Interviewer: What chemical problem does this site on a bacterial anti-sigma factor antagonist pose for a nanobody?

Designer: Its largely helical surface mixes greasy leucine, valine and methionine with positively charged arginine and lysine, so a binder must cover nonpolar patches while accommodating charge. Every structure and outcome here is a computed prediction, not a measurement.

Interviewer: The target sequence is: MEMTILRRNDRNGVVVAFLKGIVDGESAQMFEKKIIDLIAQEDKFFIINMSETEYITSAGLRSFLVIGKLLRGRRGRIAVSNFNESVGEVFKMMNFDSLFAMYTTEEEALGAICSPGPETTVY

The starting nanobody is: EVQLVESGGGLVQAGGSLRLFCAASGFNVSDYWIAWLRQAPGKRREWVALILDDDLTVYADSVKDRFTISRDNAKNTVSLQMNSLKPEDTAIYFCARVKDLSFDLWGQGTQVTVSS

This is the structural model for those sequences.
Amino acid sequence: MEMTILRRNDRNGVVVAFLKGIVDGESAQMFEKKIIDLIAQEDKFFIINMSETEYITSAGLRSFLVIGKLLRGRRGRIAVSNFNESVGEVFKMMNFDSLFAMYTTEEEALGAICSPGPETTVY
Amino acid sequence: EVQLVESGGGLVQAGGSLRLFCAASGFNVSDYWIAWLRQAPGKRREWVALILDDDLTVYADSVKDRFTISRDNAKNTVSLQMNSLKPEDTAIYFCARVKDLSFDLWGQGTQVTVSS
């Protein structure tokens, strides 16, 4: 799994993370550690662009749960975008679409995160 | 035979508390993620609480700080302590096991009714 981090300073400093490949035990730990380090540096709003993510394992899903819990405690948010059918089905079957804001495109996620509206419904 | 059986449901007044139990047989609850879900009349089944195999817990926002999921490995049970109950918590509550990123085993459910 490869990960690329971009900060969208034109969009209130939202962090966009691109995950390429398979999110499994070892790569899930690396992803989790990297995002936690960014949270410690005061980043609060994250979009995980999954356009190159092939699939996600239980370890990967666990990392999303840990990160989401941490961000909720800091009034931050995590959203996912550009997921394929396999990844989307995992989130749907686990009813995790009620825990994370899910968007078809990164642009939709960026628009929603920058909105002053109902930010408290992201979970 | 693998099985989950819920118990502890009943009728309670708003503001009250109940404790639900999920008893497992044929497998160890410590080896799996175990969830509580609920289904109110006319609504789809919704996720309530999850306990992972390393005891990490996650809650739906609607029940956070009111409900507590816990595991008793000696009794092979998972429980849900429900405090500050509201009429909107009225539902059939199910426990379920997660295997291969899906709910592969369900209990029959236990009714919780919260009167105003």

Numbering runs sequentially along each chain, not by an antibody scheme. Each mutant is built on the baseline, the best design so far. What does L52N/T57R/F103V do?

Designer: The binder's Leu52 rests against the target's Arg62, its Thr57 makes a backbone hydrogen bond to Lys69, and its Phe103 covers Met94. Computed binding goes down sharply, with no reliable pose. Arginine near Lys69 may be repelled, but the substitutions can't be separated.

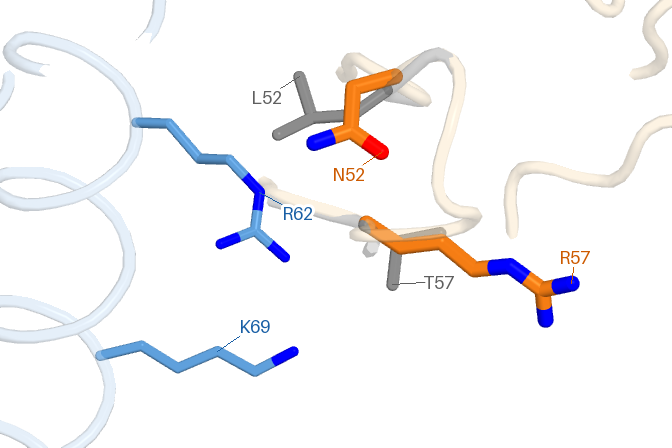
L52N/T57R laid onto the baseline pose near Arg62 and Lys69, with old side chains gray, new ones orange and target residues blue. These views use one predicted model apiece and draw its polar contacts as dashes; the description keeps to bonds found in a majority of the models.

Interviewer: And W33R, in CDR1?

Designer: Trp33 spans the target's Ser58, Leu61, Arg62 and Met94. The substitution is predicted to diminish binding greatly. No convincing complex emerges, probably because a broad nonpolar ring gives way to a positive charge beside Arg62.

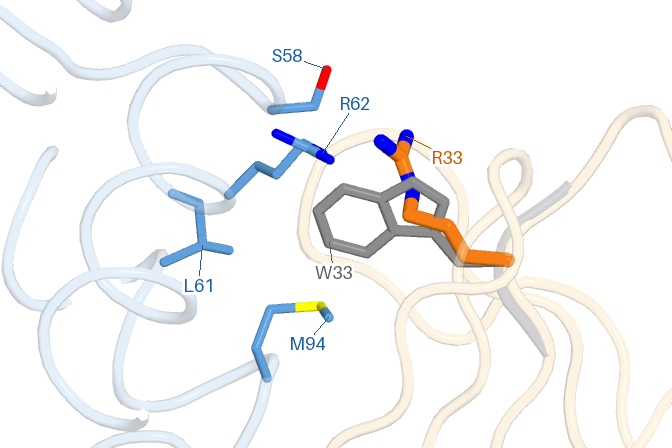
W33R laid onto the baseline pose beside Ser58, Leu61, Arg62 and Met94.

Interviewer: What about L101I, in CDR3?

Designer: Leu101 contacts the target's Thr57, Ser58 and Val90. The prediction is essentially level, so the baseline stays. Isoleucine keeps those neighbors and adds Leu61, while the binder's Leu50 loses Phe96. The two isomers seem about equally suitable.

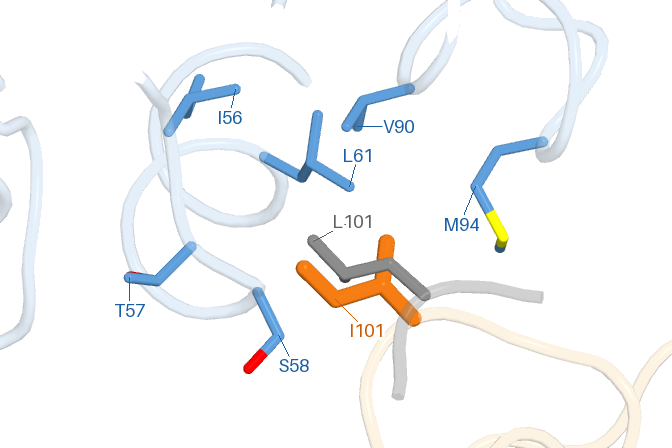
L101I among the target's Thr57, Ser58, Leu61 and Val90.

Interviewer: Suppose we take L52D/L101S?

Designer: That replaces the leucines lying against the target's Arg62 and Val90. The mutant comes out behind in the prediction, and its placement is uncertain. Serine may be too small to fill the space at 101, though neither substitution is isolated.

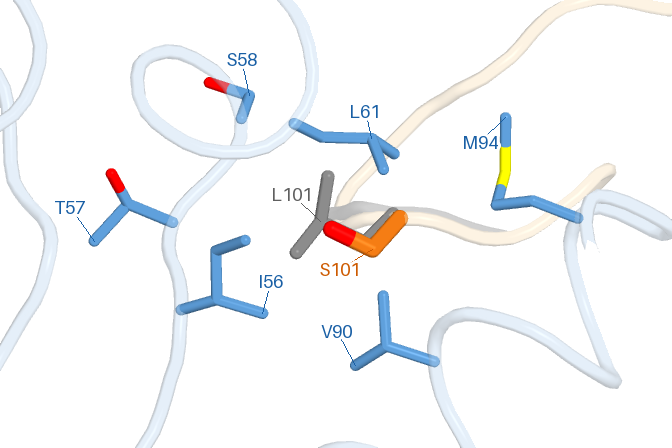
L101S laid onto the baseline pose near the target's Thr57, Ser58 and Val90.

Interviewer: How about L52W/Y59E/S102V?

Designer: Leu52 meets the target's Arg62, Tyr59 only grazes Arg72, and Ser102 brushes Met93 and Met94. Computed binding goes down. Tryptophan might crowd its neighbors, but without a dependable pose that is a guess.

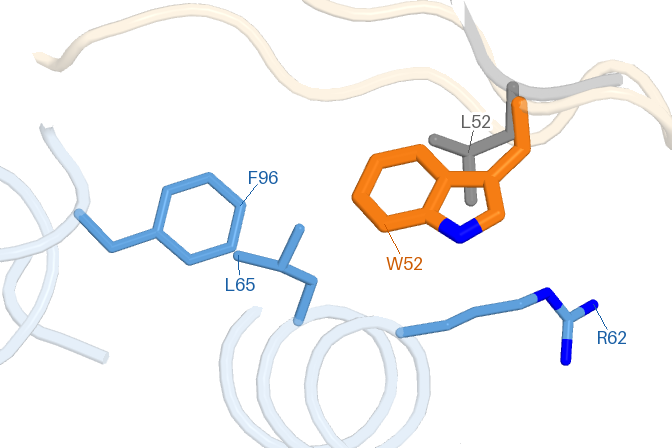
L52W with the target's Arg62, Leu65 and Phe96.

Interviewer: What happens with T57D?

Designer: The binder's Thr57 hydrogen-bonds through its backbone to the target's Lys69. This substitution is predicted to boost binding, and it becomes the baseline. Aspartate keeps that bond and adds a salt bridge to the same lysine, the likely source of the gain. The binder's Lys64 also settles against Arg72, and its Leu101 against Leu61.

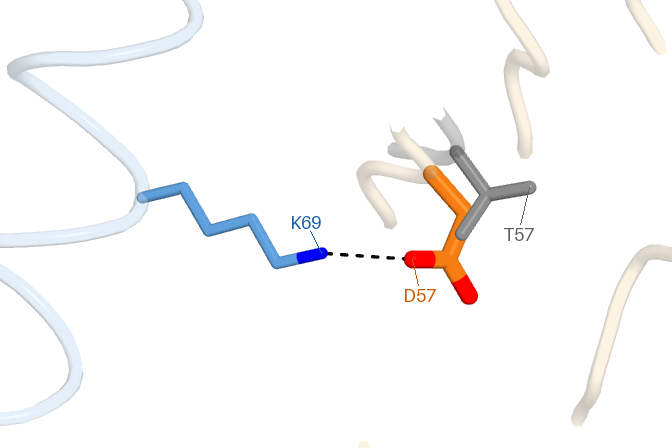
T57D beside the target's Lys69.

Interviewer: And L101K/F103Y?

Designer: Leu101 now lies against the target's Thr57, Ser58, Leu61 and Val90, and Phe103 against Met94. Computed binding goes up, so both are carried forward. Lys101 keeps most of that packing and hydrogen-bonds to Tyr55 and the Ile56 backbone. Tyr103 still covers Met94 and bonds to its backbone, while the binder's Leu50 loses Phe96. Each plausibly offers a nonpolar body with a polar tip, though the credit can't be divided.

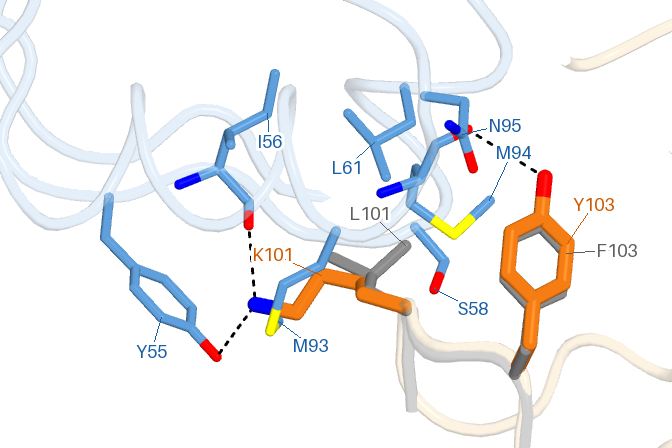
L101K/F103Y near the target's Tyr55, Ile56, Leu61 and Met94.

Interviewer: What does L50V/V98F/Y103H give?

Designer: Leu50 skims the target's Leu65, while Val98 and Tyr103 both sit on Met94. The mutant falls far behind in the prediction and finds no trustworthy pose. Enlarging one neighbor of Met94 while shrinking another may spoil the fit.

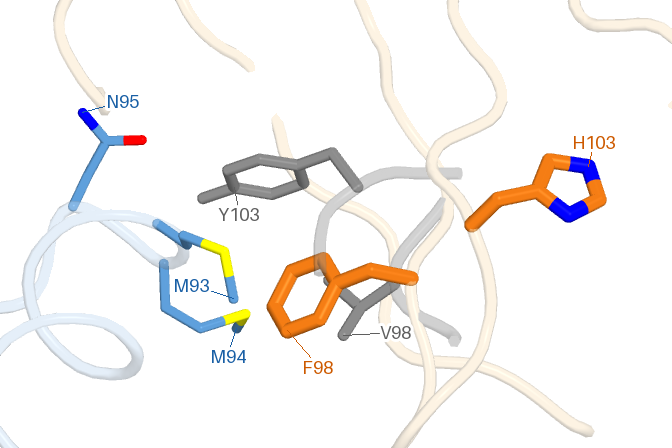
Y103H and V98F laid onto the baseline pose by Met93, Met94 and Asn95.

Interviewer: And Y103W by itself?

Designer: Tyr103 covers the target's Met94 and bonds to its backbone. Computed binding goes down. Tryptophan still touches Met94, but bonds to the Met93 backbone and Asn95 instead. The contacts don't clearly explain the drop; perhaps the larger ring fits less comfortably.

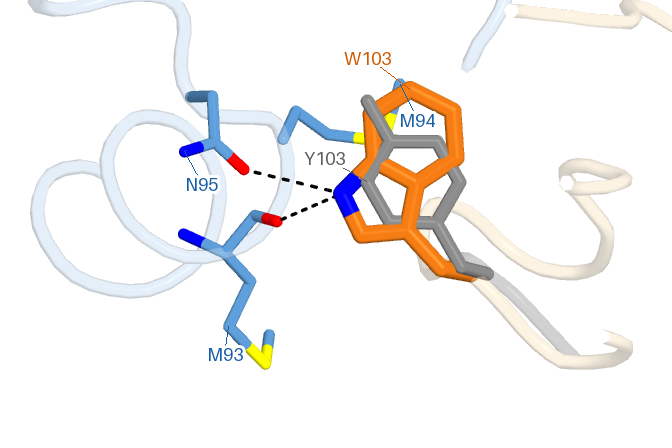
Y103W beside the target's Met93, Met94 and Asn95.

Interviewer: What of D54F/K101H?

Designer: Asp54 forms a salt bridge with the target's Arg62, and Lys101 reaches Tyr55 and Ile56. The pair is predicted to diminish binding markedly. Phe54 hardly meets Arg62. His101 bonds to the Ile56 and Ser58 backbones but loses Tyr55 and Leu61, and the binder's Tyr103 lets go of Met94. Losses in both loops probably add up.

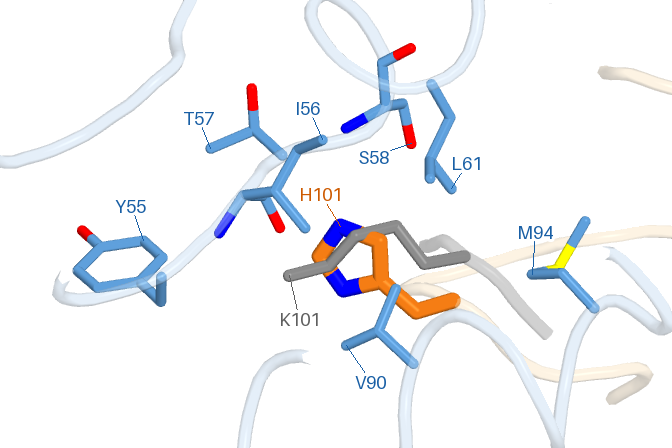
K101H near the target's Tyr55, Ile56, Ser58 and Val90.

Interviewer: How does W33D/D57Y/K101A fare?

Designer: Trp33 covers the target's Leu61, Arg62, Leu65 and Met94, Asp57 pairs with Lys69, and Lys101 bonds to Tyr55 and Ile56. Computed binding goes down steeply. No credible pose remains, presumably because a large ring, a charge pair and a polar tip all vanish together.

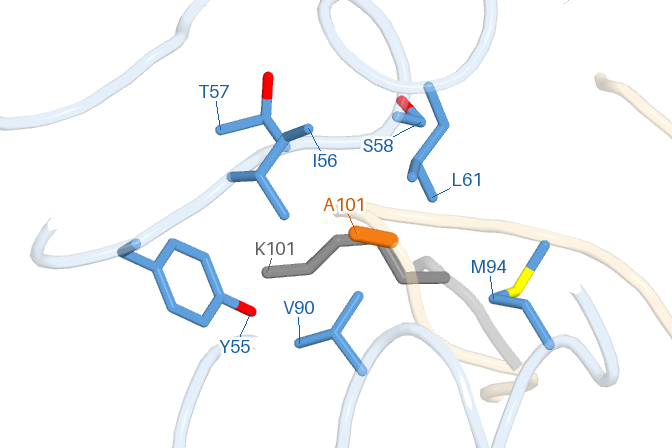
K101A with the target's Tyr55, Ile56, Leu61 and Val90.

Interviewer: And W33F/L56N/D57L?

Designer: Alongside Trp33 on its nonpolar patch and Asp57 on the target's Lys69, this alters Leu56, which touches Val66 and Lys69. It comes out far behind in the prediction, with the pose unresolved. Phenylalanine covers less, asparagine is polar and leucine cannot form a salt bridge, so any could contribute.

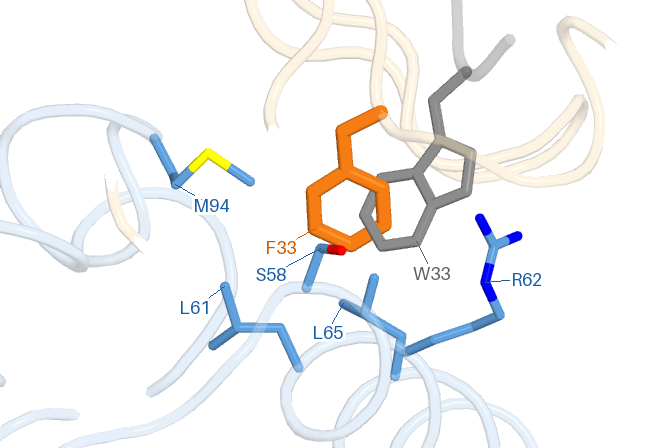
W33F near the target's Leu61, Arg62, Leu65 and Met94.

Interviewer: What about Y59F/K101R/Y103H?

Designer: Tyr59 has a backbone hydrogen bond to the target's Tyr123, Lys101 bonds to Tyr55 and Ile56, and Tyr103 holds Met94. Computed binding goes down a long way. Arg101 preserves lysine's contacts, but His103 leaves Met94 and Phe59 loses Tyr123, which seem likelier causes. Arg62 also switches partners, from the binder's Asp54 to Asp53.

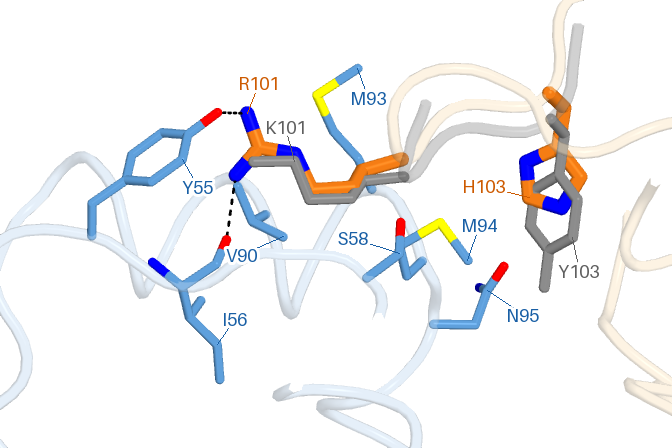
K101R/Y103H near the target's Tyr55, Ile56, Met93, Met94 and Asn95.

Interviewer: Suppose it's L56Q/K101M?

Designer: Leu56 leans on the target's Val66 and Lys69, and Lys101 bonds to Tyr55 and Ile56. These substitutions are predicted to diminish binding severely. Gln56 makes only glancing contact, Met101 packs without hydrogen bonds, and the binder's Trp33 loses Met94. A new salt bridge from its Asp53 to Arg62 apparently can't compensate.

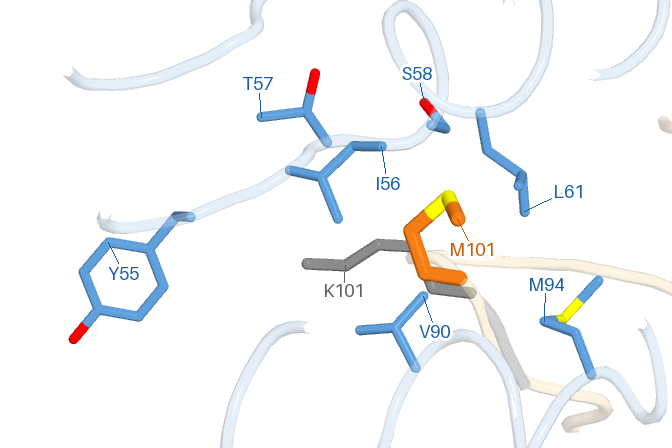
K101M among the target's Tyr55, Ile56, Leu61 and Val90.

Interviewer: And Y59T/V98I/K101N?

Designer: Tyr59 bonds to the target's Tyr123, Val98 touches Met94, and Lys101 stretches past Thr57, Leu61 and Val90. The prediction puts this mutant far behind. Thr59 adds a backbone bond to Arg72 and Ile98 keeps Met94, but Asn101 retains only Ile56 and Val90, perhaps being too short. The binder's Leu52 also loses Leu65.

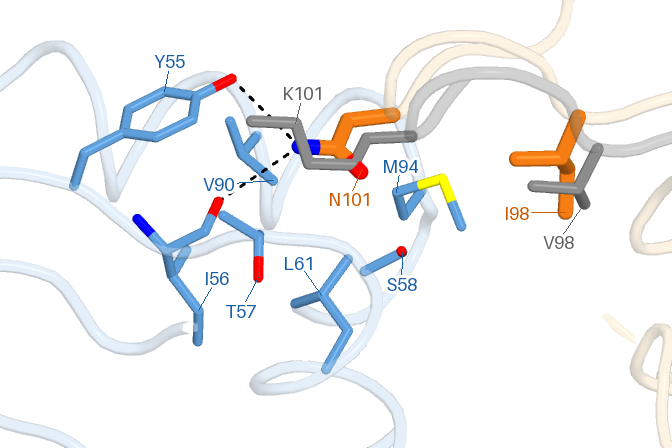
K101N and V98I near the target's Ile56, Val90 and Met94.

Interviewer: What does L52D/D54R/Y59H do?

Designer: Leu52 lies against the target's Arg62 and Leu65, Asp54 pairs with Arg62, and Tyr59 bonds to Tyr123. Computed binding goes up, making this the baseline. Asp52 and the binder's existing Asp55 now form salt bridges with Arg62, its Leu56 gains Arg62 and Leu65, and His59 makes a backbone bond to Arg72. Arg54 lies against Arg62 despite their like charges, which the nearby acids may offset. L52D also appeared in a mutant that fell behind, so its companions seem to matter.

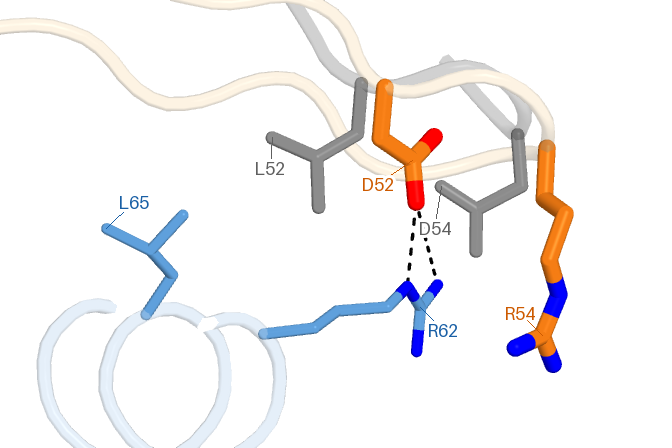
L52D/D54R beside the target's Arg62 and Leu65.

Interviewer: And reversing a charge with D52K?

Designer: Asp52 is paired with the target's Arg62. Lysine is predicted to diminish binding drastically. No reliable pose is found, probably because attraction turns to repulsion, with the binder's Arg54 already close by.

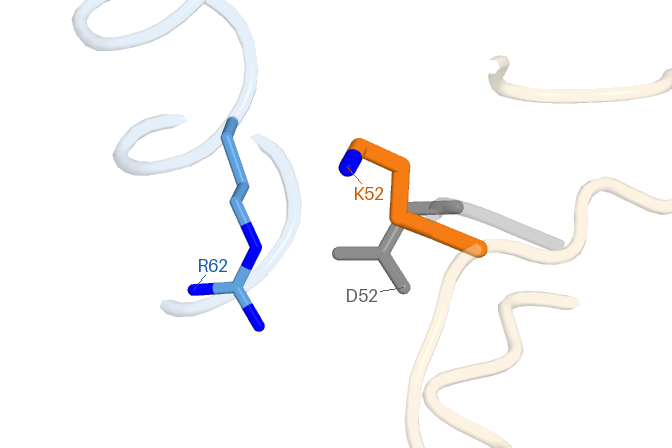
D52K laid onto the baseline pose next to Arg62.

Interviewer: What about V98P?

Designer: Val98 rests on the target's Met94. Computed binding goes down heavily. Proline keeps that contact and the framework gains some with Asn95 and Leu65, but the binder's Trp33 loses Leu61 and Met94, and its Lys101 loses the Ile56 bond. Proline's constrained backbone may reshape CDR3 and shift the fit.

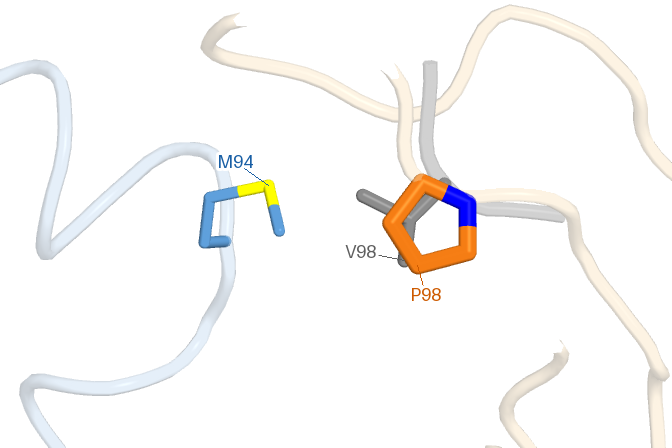
V98P beside the target's Met94.

Interviewer: And L56E/K101R/S102Q?

Designer: Leu56 contacts the target's Arg62, Leu65 and Val66, Lys101 bonds to Ile56, and Ser102 brushes Met93 and Met94. The mutant comes out far behind in the prediction. It docks differently, with Glu56 bonding to the target's Thr57 and Ser58, Arg101 pairing with Glu89, and Gln102 grazing Met93. Putting a charge in place of Leu56 may undermine the previous pose.

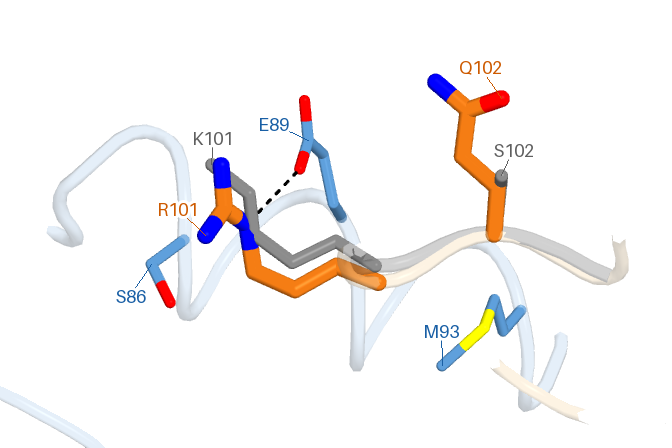
K101R/S102Q near Ser86, Glu89 and Met93, with the baseline binder laid onto the new pose.

Interviewer: Which design is best overall?

Designer: The one combining L52D/D54R/T57D/Y59H/L101K/F103Y. It comes out far ahead of the start in the prediction, with moderate confidence in its interface.

Its sequence is: EVQLVESGGGLVQAGGSLRLFCAASGFNVSDYWIAWLRQAPGKRREWVALIDDRDLDVHADSVKDRFTISRDNAKNTVSLQMNSLKPEDTAIYFCARVKDKSYDLWGQGTQVTVSS

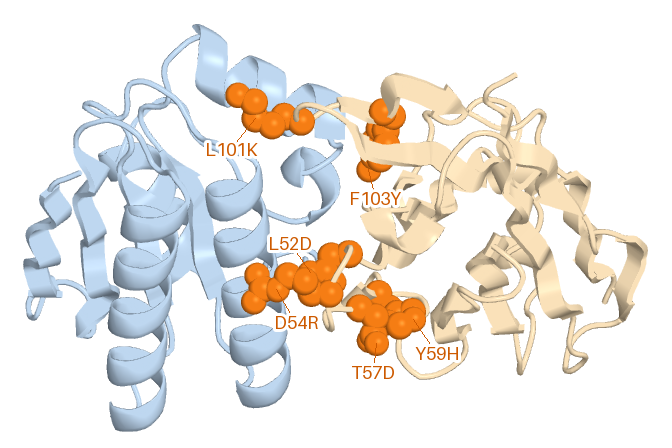
The whole final complex, with the target pale blue, the binder pale orange and the side chains that differ from the start as orange spheres.

Interviewer: So what does this target want from a binder?

Designer: The predictions favor a nonpolar center with acids facing the target's positive charges. The binder's Trp33 covers Leu61, Leu65 and Met94, supported by its Val98 on Met94, Leu56 and Val58 around Leu65, and Trp47 on Asn95 and Leu99. Its Asp52 and Asp55 meet Arg62, Asp57 meets Lys69, and Asp61 meets Arg72. Of these acids, only Asp57 shows a predicted gain when introduced alone.

In CDR3 they favor packing combined with hydrogen bonding: lysine at 101, running past the target's Leu61 and Val90 to the Ile56 backbone, and tyrosine at 103, against Met94. They disfavor positive charge at 33 or 52, proline at 98 and tryptophan at 103. Polar replacements for Leu56 and short side chains at 101 also look unfavorable, though that evidence comes only from combined substitutions.